# Antibody substitutions against a Leptospira GatB/YqeY domain-containing protein

The target is a GatB/YqeY domain-containing protein from Leptospira.

Target sequence: MSVSQRQLKLIKEAAELLVMEHRLTSEEAVLVISTAIKKELSIRNTNFEKLETGSKIERTSFTRNVVKSVQDALEANPYWRSHNLDKSIDNFYRVLHKHWD

Starting antibody Fv, numbered sequentially along each chain: VH: EVQLVQSGAEVKKPGSSVKVSCKASGGSFDVVPISWVRQAPGQGLEWMGGITPESNRTPYAQKFQGRVTITADESTSTAYMELSSLRSEDTAVYYCARGKNTVGGFYIWGQGTLVTVSS VL: NFMLTQPHSVSESPGKTVTISCTRSSGSIGSDYVYWYQQRPGSAPTTVIYDNNKRPSGVPDRFSGSIDSSSNSASLTISGLKTEDEADYYCQSFDDSLLVEVFGGGTKLTVL

In silico complex, binder last:
Amino acid sequence: MSVSQRQLKLIKEAAELLVMEHRLTSEEAVLVISTAIKKELSIRNTNFEKLETGSKIERTSFTRNVVKSVQDALEANPYWRSHNLDKSIDNFYRVLHKHWD
Amino acid sequence: EVQLVQSGAEVKKPGSSVKVSCKASGGSFDVVPISWVRQAPGQGLEWMGGITPESNRTPYAQKFQGRVTITADESTSTAYMELSSLRSEDTAVYYCARGKNTVGGFYIWGQGTLVTVSS
Amino acid sequence: NFMLTQPHSVSESPGKTVTISCTRSSGSIGSDYVYWYQQRPGSAPTTVIYDNNKRPSGVPDRFSGSIDSSSNSASLTISGLKTEDEADYYCQSFDDSLLVEVFGGGTKLTVL
């Protein structure tokens, strides 16, 4: 499986959780996740290929910051969030973190 | 930090339309919704509708459904509110407002745009 | 959608404490966050309380917000009242069934 295929699989699985647990459409879920990923890649001046060959500490830190950015977006957008925000974010963190395994 | 700067005051005739702009500066135009709130002279705050700039979701208050159109241009970090079929009762100050990255509600307000509808 | 009911006006003397209520007509006040805005004449509103009880930077700690589930209401409390606190105050929340924003009718605070 290529890097692009793994990245798409990650985004799809993470988006399905947001759709299931919140009031996002599939398109909105992909948007918020991809925006958070692009932002964090830009801050670190890196890409998925460099992260996959980098340290576990770097990948964990990247994942934590992406989760935080998604959490912030849901908190700020009442049209998207549901009442189960804390549990939803824990599930979301697990899916993203497992990707690097 | 993030500021919302609105277009200037307008004088309109009944039956016409008005389009007010709201430019975000000092920060990115992101997934946080932008709302339009109006206030007629001596009256309270009235929510008209909103938009999440990179989404197709544009909720409108029932009162304005069919007369209001809210849009966003991501390349210029600008939101727009267009109100059609203007009447004298539409004379008001029109505000744009948004949340912050970690804070919802209307944390940041534009300066307001006076729209006067008179014959 | 639900309504948020505020008293039309309240008044109190400098140095005293005032409480402005915001009662939700249907559904729970706790279903989403409550926000409070201050508006002085001729000015745009500014936020004094967000997320039920939190203060933006620069808002004095004499402003506080609270939620009361038993009365289905939110409250803005201003202690040590000053003449510059004379303004209109609005509560606001979100109707998560209709997906719309709801403002209270506003309260004129007079400091006598």

All structures and binding effects here are predicted by computation, not measured in a lab.

## Step 1: VH Arg57 to Ile and VL Tyr35 to Arg

VH Arg57, in CDR-H2, forms a salt bridge with target Glu28 and hydrogen bonds to the backbone of target Arg23 and Tyr79. VL Tyr35, in CDR-L1, only grazes target Arg81.

Predicted binding is reduced, so the starting design remains the reference, the best design so far. The variant cannot be placed reliably on the target. Isoleucine can make none of the arginine's polar contacts, which is a likely cost, but the VL substitution may also contribute.

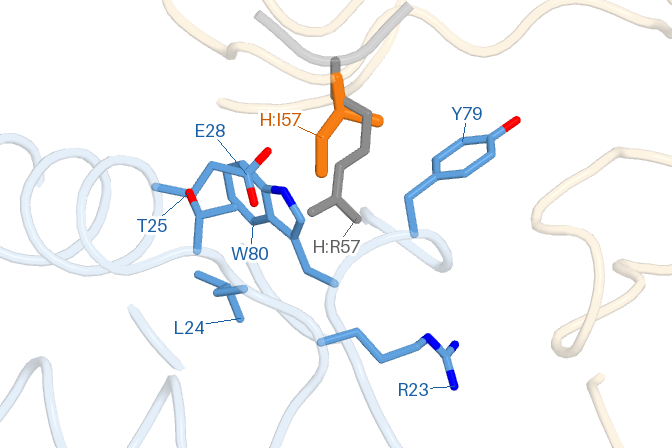
VH Arg57 to Ile, overlaid on the reference pose, with the old side chain gray, the new one orange and target residues, including Arg23, Glu28 and Tyr79, blue. In every panel, a dashed line is a polar contact in that particular model; the description keeps to bonds found in a majority of the models.

## Step 2: VH Ser35 to Thr and VH Arg57 to Met

VH Ser35, in CDR-H1, makes marginal contact with target Tyr79, while VH Arg57 holds the salt bridge to target Glu28 and its backbone hydrogen bonds.

This variant ranks far lower than the reference, and its modelled placement is uncertain. Methionine is long and flexible but uncharged, so reach alone probably cannot replace the arginine. The effect of the threonine is not tested separately.

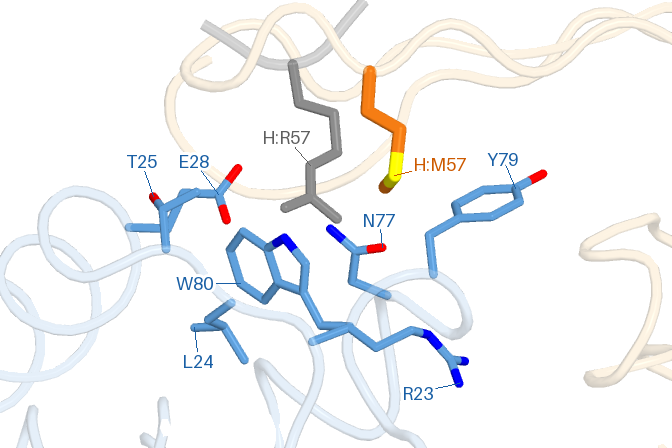
VH Arg57 to Met, near target Arg23, Glu28, Tyr79 and Trp80.

## Step 3: VH Asn101 to Leu and VL Asp32 to Tyr

VH Asn101, in CDR-H3, brushes target Asp72, Ala73 and Ala76. VL Asp32, in CDR-L1, forms a salt bridge with target Arg81.

The pair is predicted to bind much worse and is dropped. There is no dependable complex to inspect, but tyrosine lacks the negative charge that complements target Arg81. A hydrophobic leucine near target Asp72 could add to the penalty.

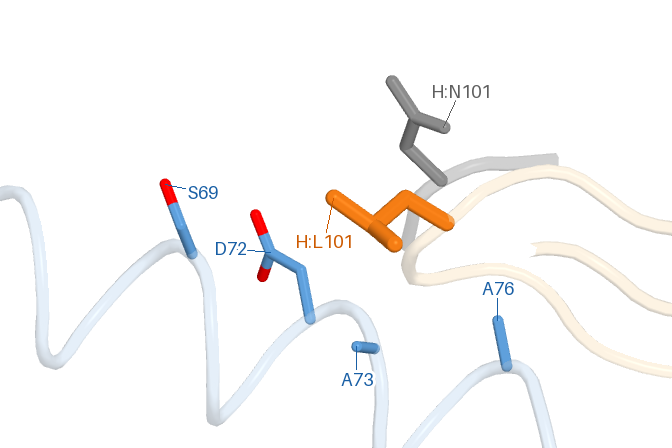
VH Asn101 to Leu, overlaid on the reference pose beside target Asp72, Ala73 and Ala76.

## Step 4: VH Val31 to Phe

VH Val31, in CDR-H1, rests against target Leu31 and Trp80, and its backbone hydrogen bonds to target Asn77.

Predicted binding is greatly improved, and this variant becomes the reference. The phenylalanine keeps those contacts and also reaches target Val32, Thr35 and Ala73, although VH Glu54 loses its contact with target Leu31. The ring appears to fill a largely hydrophobic patch between helices that valine is too small to cover.

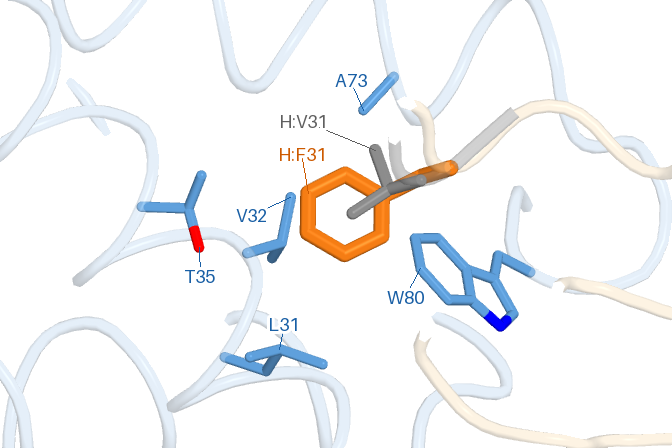
VH Val31 to Phe, among target Leu31, Val32, Thr35, Ala73 and Trp80.

## Step 5: VL Gly30 to Tyr and VL Leu99 to Gly

VL Gly30, in CDR-L1, has no consistent contact with the target. VL Leu99, in CDR-L3, lies against target Arg23.

The result ranks lower, so neither substitution is kept. VL Tyr30 finds no steady partner, and VL Gly99 gives up the packing against target Arg23, merely skimming target Tyr79. Elsewhere, VH Ser35 gains a hydrogen bond to target Tyr79 and VL Asp96 a salt bridge with target Arg23. Lost packing or altered loop flexibility may outweigh these gains.

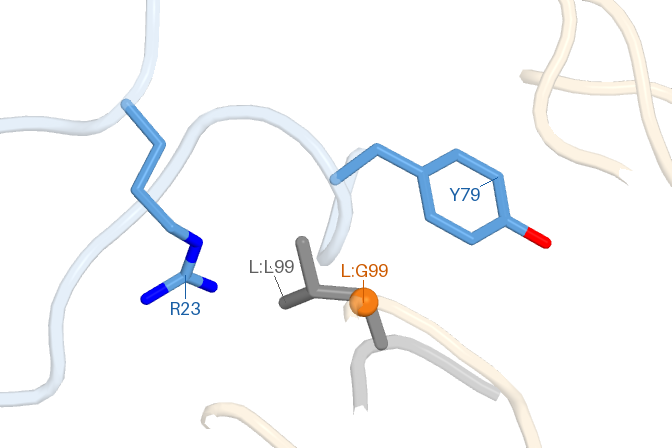
VL Leu99 to Gly, beside target Arg23 and Tyr79.

## Step 6: VH Arg57 to Lys and VL Ser31 to Arg

VH Arg57 pairs with target Glu28 and bonds to the backbone of target Arg23 and Tyr79. VL Ser31, in CDR-L1, only lightly contacts target His83 in this reference.

Predicted binding is essentially unchanged, and the reference stays. The lysine keeps the salt bridge but loses the backbone hydrogen bonds, while VL Arg31 leans on target His83 and hydrogen bonds to it. Set beside the isoleucine and methionine variants, this suggests that positive charge is the main requirement at VH position 57, though the VL gain could be masking a loss.

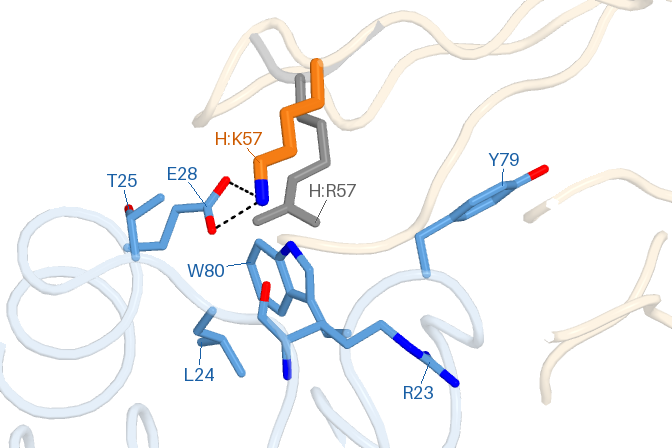
VH Arg57 to Lys, near target Arg23, Glu28 and Tyr79.

## Step 7: VL Leu99 to Phe

VL Leu99, which sits against target Arg23, now changes on its own.

The variant is predicted to bind worse and is set aside. The phenylalanine touches both Arg23 and Tyr79 of the target, but VL Glu101 loses its hydrogen bond and packing with that tyrosine. The larger ring probably disturbs a neighbouring interaction worth more than the one it adds.

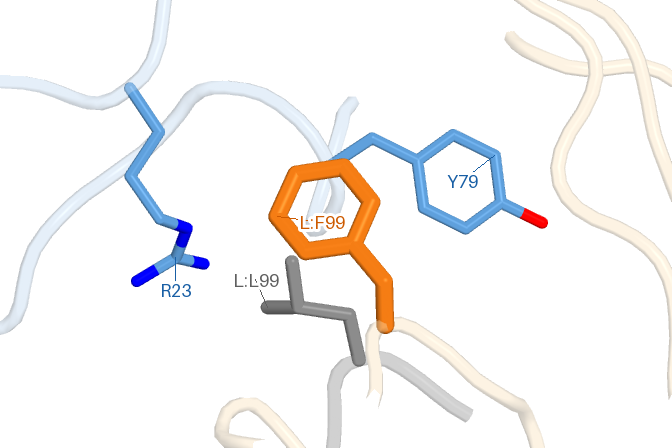
VL Leu99 to Phe, with target Arg23 and Tyr79.

## Step 8: VL Tyr33 to Val and VL Phe94 to Lys

VL Tyr33, in CDR-L1, hydrogen bonds to target Glu75 and lies along target Arg81. VL Phe94, in CDR-L3, covers target Pro78 and Tyr79.

Predicted binding is sharply reduced, leaving the reference in place. No trustworthy binding arrangement emerges. Valine cannot supply the tyrosine's hydrogen bond, and lysine would put a charge against the target's rings, so either substitution could be responsible.

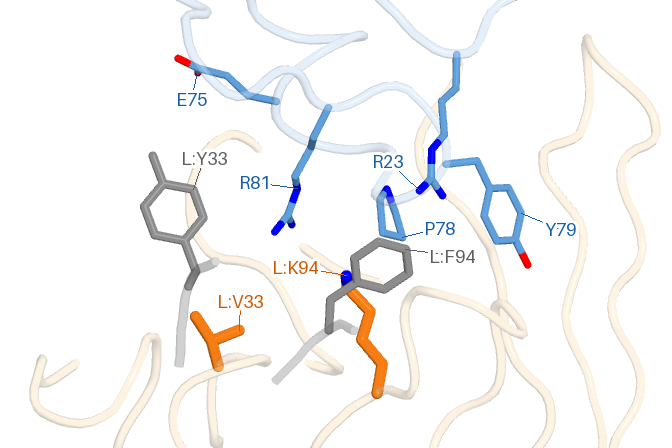
VL Phe94 to Lys and VL Tyr33 to Val, near target Glu75, Pro78, Tyr79 and Arg81.

## Step 9: VH Thr102 to Gly and VH Val103 to Gln

Both positions lie in CDR-H3, where VH Thr102 presses against target Asp72 and VH Val103 just reaches target Ala76.

This variant ranks higher and becomes the reference, carrying both substitutions forward. VH Gly102 makes a backbone-to-backbone hydrogen bond with target Asp72, while VH Gln103 has only glancing contact with target Glu75 and Ala76. Glycine may let the loop settle closer to the helix, but the polar glutamine could also help.

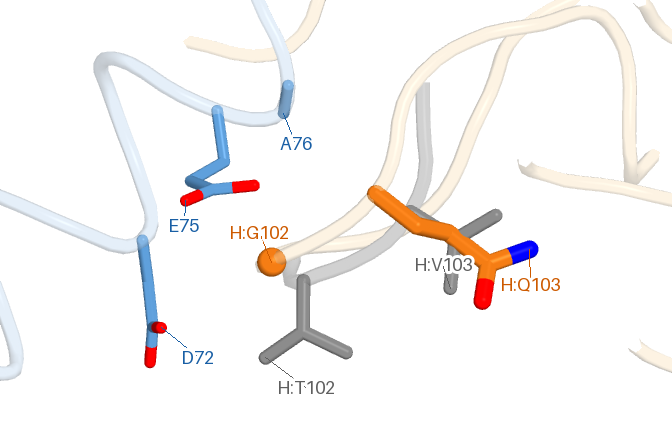
VH Thr102 to Gly and VH Val103 to Gln, beside target Asp72, Glu75 and Ala76.

## Step 10: VH Pro33 to Asp

VH Pro33, in CDR-H1, nestles against Asn77 and Tyr79 in a target loop.

With aspartate here, the design is predicted to bind far worse and is not kept. Its position on the target is unresolved. Burying a charge at this spot is probably costly, and removing the proline may also loosen CDR-H1.

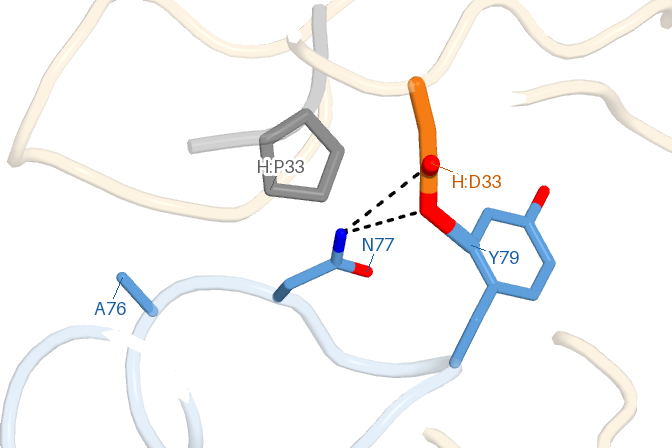
VH Pro33 to Asp, near target Ala76, Asn77 and Tyr79.

## Step 11: VH Phe31 to Trp

VH Phe31 occupies the patch formed by target Leu31, Val32, Thr35, Ala73 and Trp80, with its backbone bonded to target Asn77.

Tryptophan ranks lower, so phenylalanine stays. The new residue touches the same partners and keeps the hydrogen bond, so the contacts do not explain the difference. The bulkier ring may simply fit less comfortably.

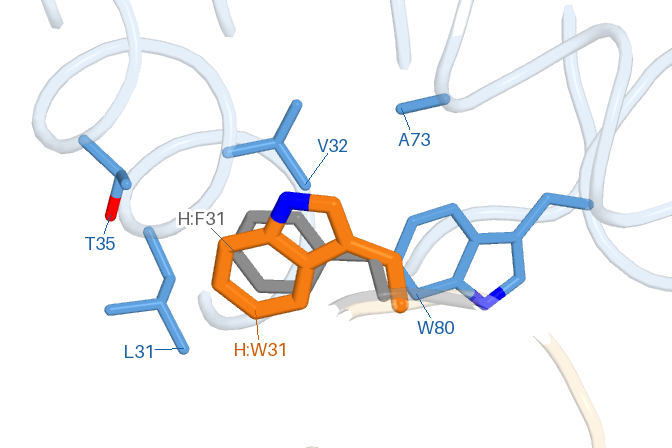
VH Phe31 to Trp, among target Leu31, Val32, Thr35, Ala73 and Trp80.

## Step 12: VL Tyr33 to Leu and VL Phe94 to Tyr

In the current reference, VL Tyr33 only skims target Glu75 and Arg81, while VL Phe94 still covers target Pro78 and Tyr79.

The pair ranks far lower and is discarded. VL Leu33 has no stable target contact. VL Tyr94 keeps the ring packing and adds a hydrogen bond to the backbone of target Pro78. VL Asp96 gains a salt bridge with target Arg23, but VL Glu101 loses its packing against target Tyr79. These shifts do not clearly account for so large a drop. Both this step and step 8 remove VL Tyr33 and Phe94, so their roles cannot be separated.

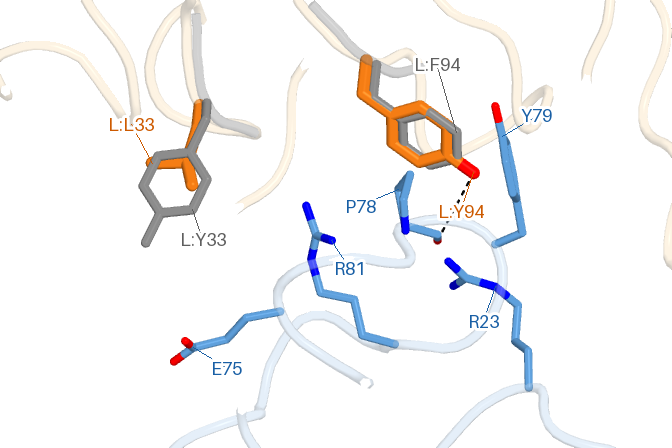
VL Phe94 to Tyr and VL Tyr33 to Leu, near target Glu75, Pro78, Tyr79 and Arg81.

## Step 13: VH Pro33 to Gln and VH Thr52 to Val

VH Pro33 contacts target Asn77 and Tyr79. VH Thr52, in CDR-H2, hydrogen bonds to the same asparagine and touches target Trp80.

Predicted binding is greatly reduced, and the reference holds. VH Gln33 still meets target Tyr79 and bonds to target Asn77 through its backbone. VH Val52 keeps the contact with target Trp80 but has no hydroxyl for the hydrogen bond. VH Val32 also loses its packing against target Ala76, which fits the idea from step 10 that proline shapes CDR-H1, though either substitution may be costly.

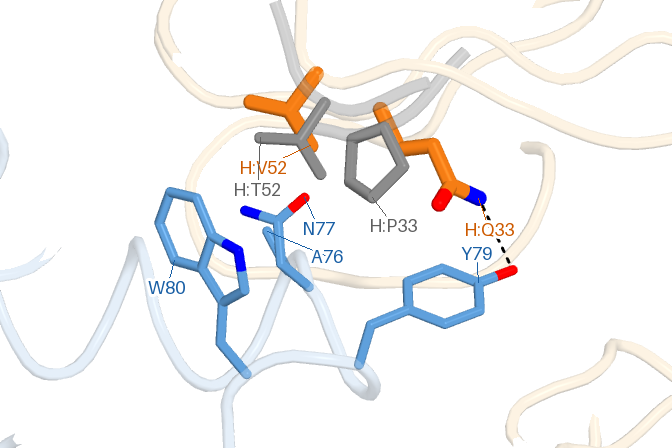
VH Pro33 to Gln and VH Thr52 to Val, with target Ala76, Asn77, Tyr79 and Trp80.

## Step 14: VH Phe31 to Glu and VL Asp32 to Trp

VH Phe31 fills the hydrophobic patch around target Leu31 and Trp80, and VL Asp32 pairs with target Arg81.

This combination is predicted to bind much worse and is dropped, with no reliable model of the complex. Glutamate would bring a charge onto a nonpolar surface, and tryptophan cannot form the salt bridge. Both are plausible causes.

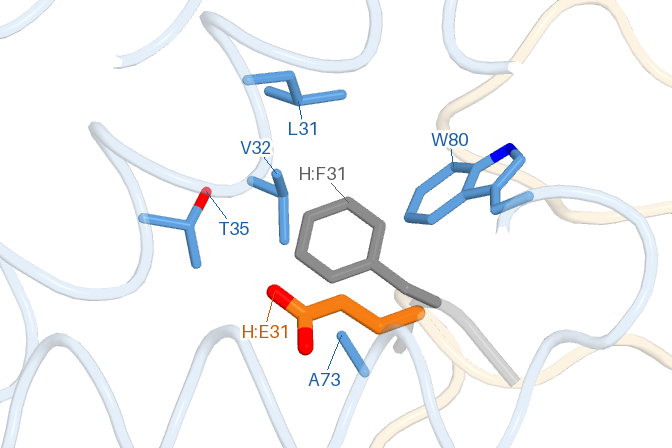
VH Phe31 to Glu, overlaid on the reference pose among target Leu31, Val32 and Trp80.

## Step 15: VH Pro59 to Asn and VH Asn101 to Ser

VH Pro59, in CDR-H2, rests on target Tyr79. VH Asn101 sits at the edge of contact with target Asp72, Ala73 and Ala76.

Predicted binding is improved, and both substitutions enter the reference. VH Asn59 still lies against target Tyr79, and VH Ser101 grazes target Asp72 and Ala76. The contacts change too little to explain the gain, which could come from either position.

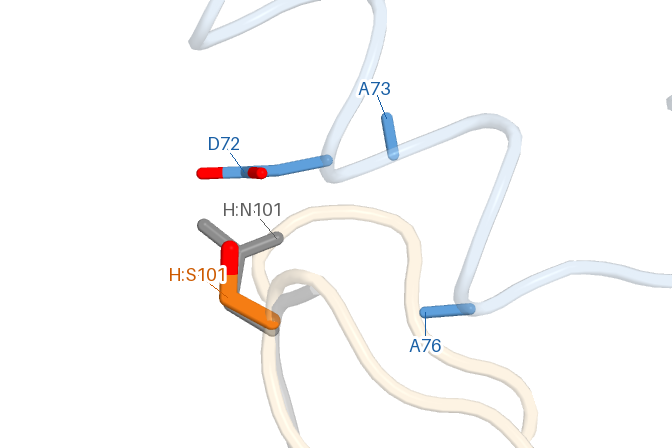
VH Asn101 to Ser, beside target Asp72, Ala73 and Ala76.

## Step 16: VH Ser55 to Leu

VH Ser55, in CDR-H2, sits against target Glu28 and hydrogen bonds to it.

The variant ranks far below the reference and is not kept. Leucine touches target Glu28 and Trp80 but loses the hydrogen bond. VH Thr52 also loses its packing against target Trp80, and the hydrogen bonds from VL Asp96 to target His83 and from VL Glu101 to target Tyr79 disappear. The extra bulk probably shifts the antibody enough to disturb both chains.

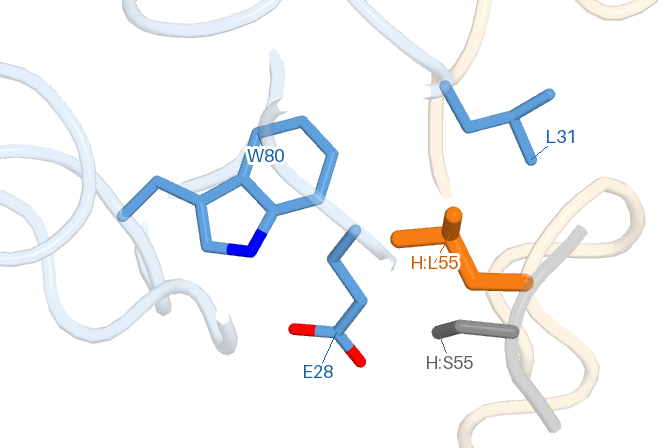
VH Ser55 to Leu, near target Glu28, Leu31 and Trp80.

## The final design

The best design is the reference from step 15, which is predicted to bind far better than the start and has a confidently modelled interface. Its substitutions are all in VH: Val31 to Phe, Pro59 to Asn, Asn101 to Ser, Thr102 to Gly and Val103 to Gln.

Final sequence: VH: EVQLVQSGAEVKKPGSSVKVSCKASGGSFDFVPISWVRQAPGQGLEWMGGITPESNRTNYAQKFQGRVTITADESTSTAYMELSSLRSEDTAVYYCARGKSGQGGFYIWGQGTLVTVSS VL: NFMLTQPHSVSESPGKTVTISCTRSSGSIGSDYVYWYQQRPGSAPTTVIYDNNKRPSGVPDRFSGSIDSSSNSASLTISGLKTEDEADYYCQSFDDSLLVEVFGGGTKLTVL

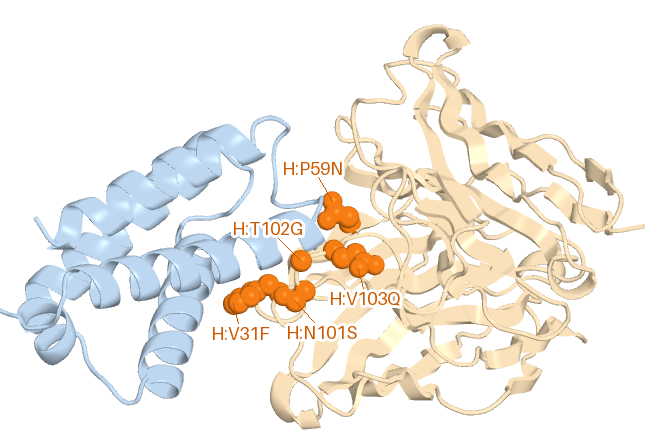
The whole final complex, with the target pale blue, the binder pale orange and the side chains that differ from the start as orange spheres.

## What this target wants from a binder

The predictions favor phenylalanine at VH position 31, against target Leu31, Val32, Thr35, Ala73 and Trp80, over both the smaller valine and the larger tryptophan. Near target Glu28, they favor a small hydrogen bond donor at VH position 55 and a positive charge at VH position 57. Beside target Asp72, they favor the small VH Ser101 and Gly102, although each arrives with another substitution.

The target loop from Asn77 to Arg81 carries much of the remaining modelled interface. It suits the rings of VH Pro33 and VL Phe94, hydrogen bonds from VH Thr52 and VL Glu101, and the negative charge of VL Asp32. VL Tyr33 also appears worth keeping, as does the medium-sized VL Leu99 against target Arg23.

The predictions argue against removing salt bridges, placing charges at snugly packed positions, and adding bulk that disturbs the contacts around target Tyr79.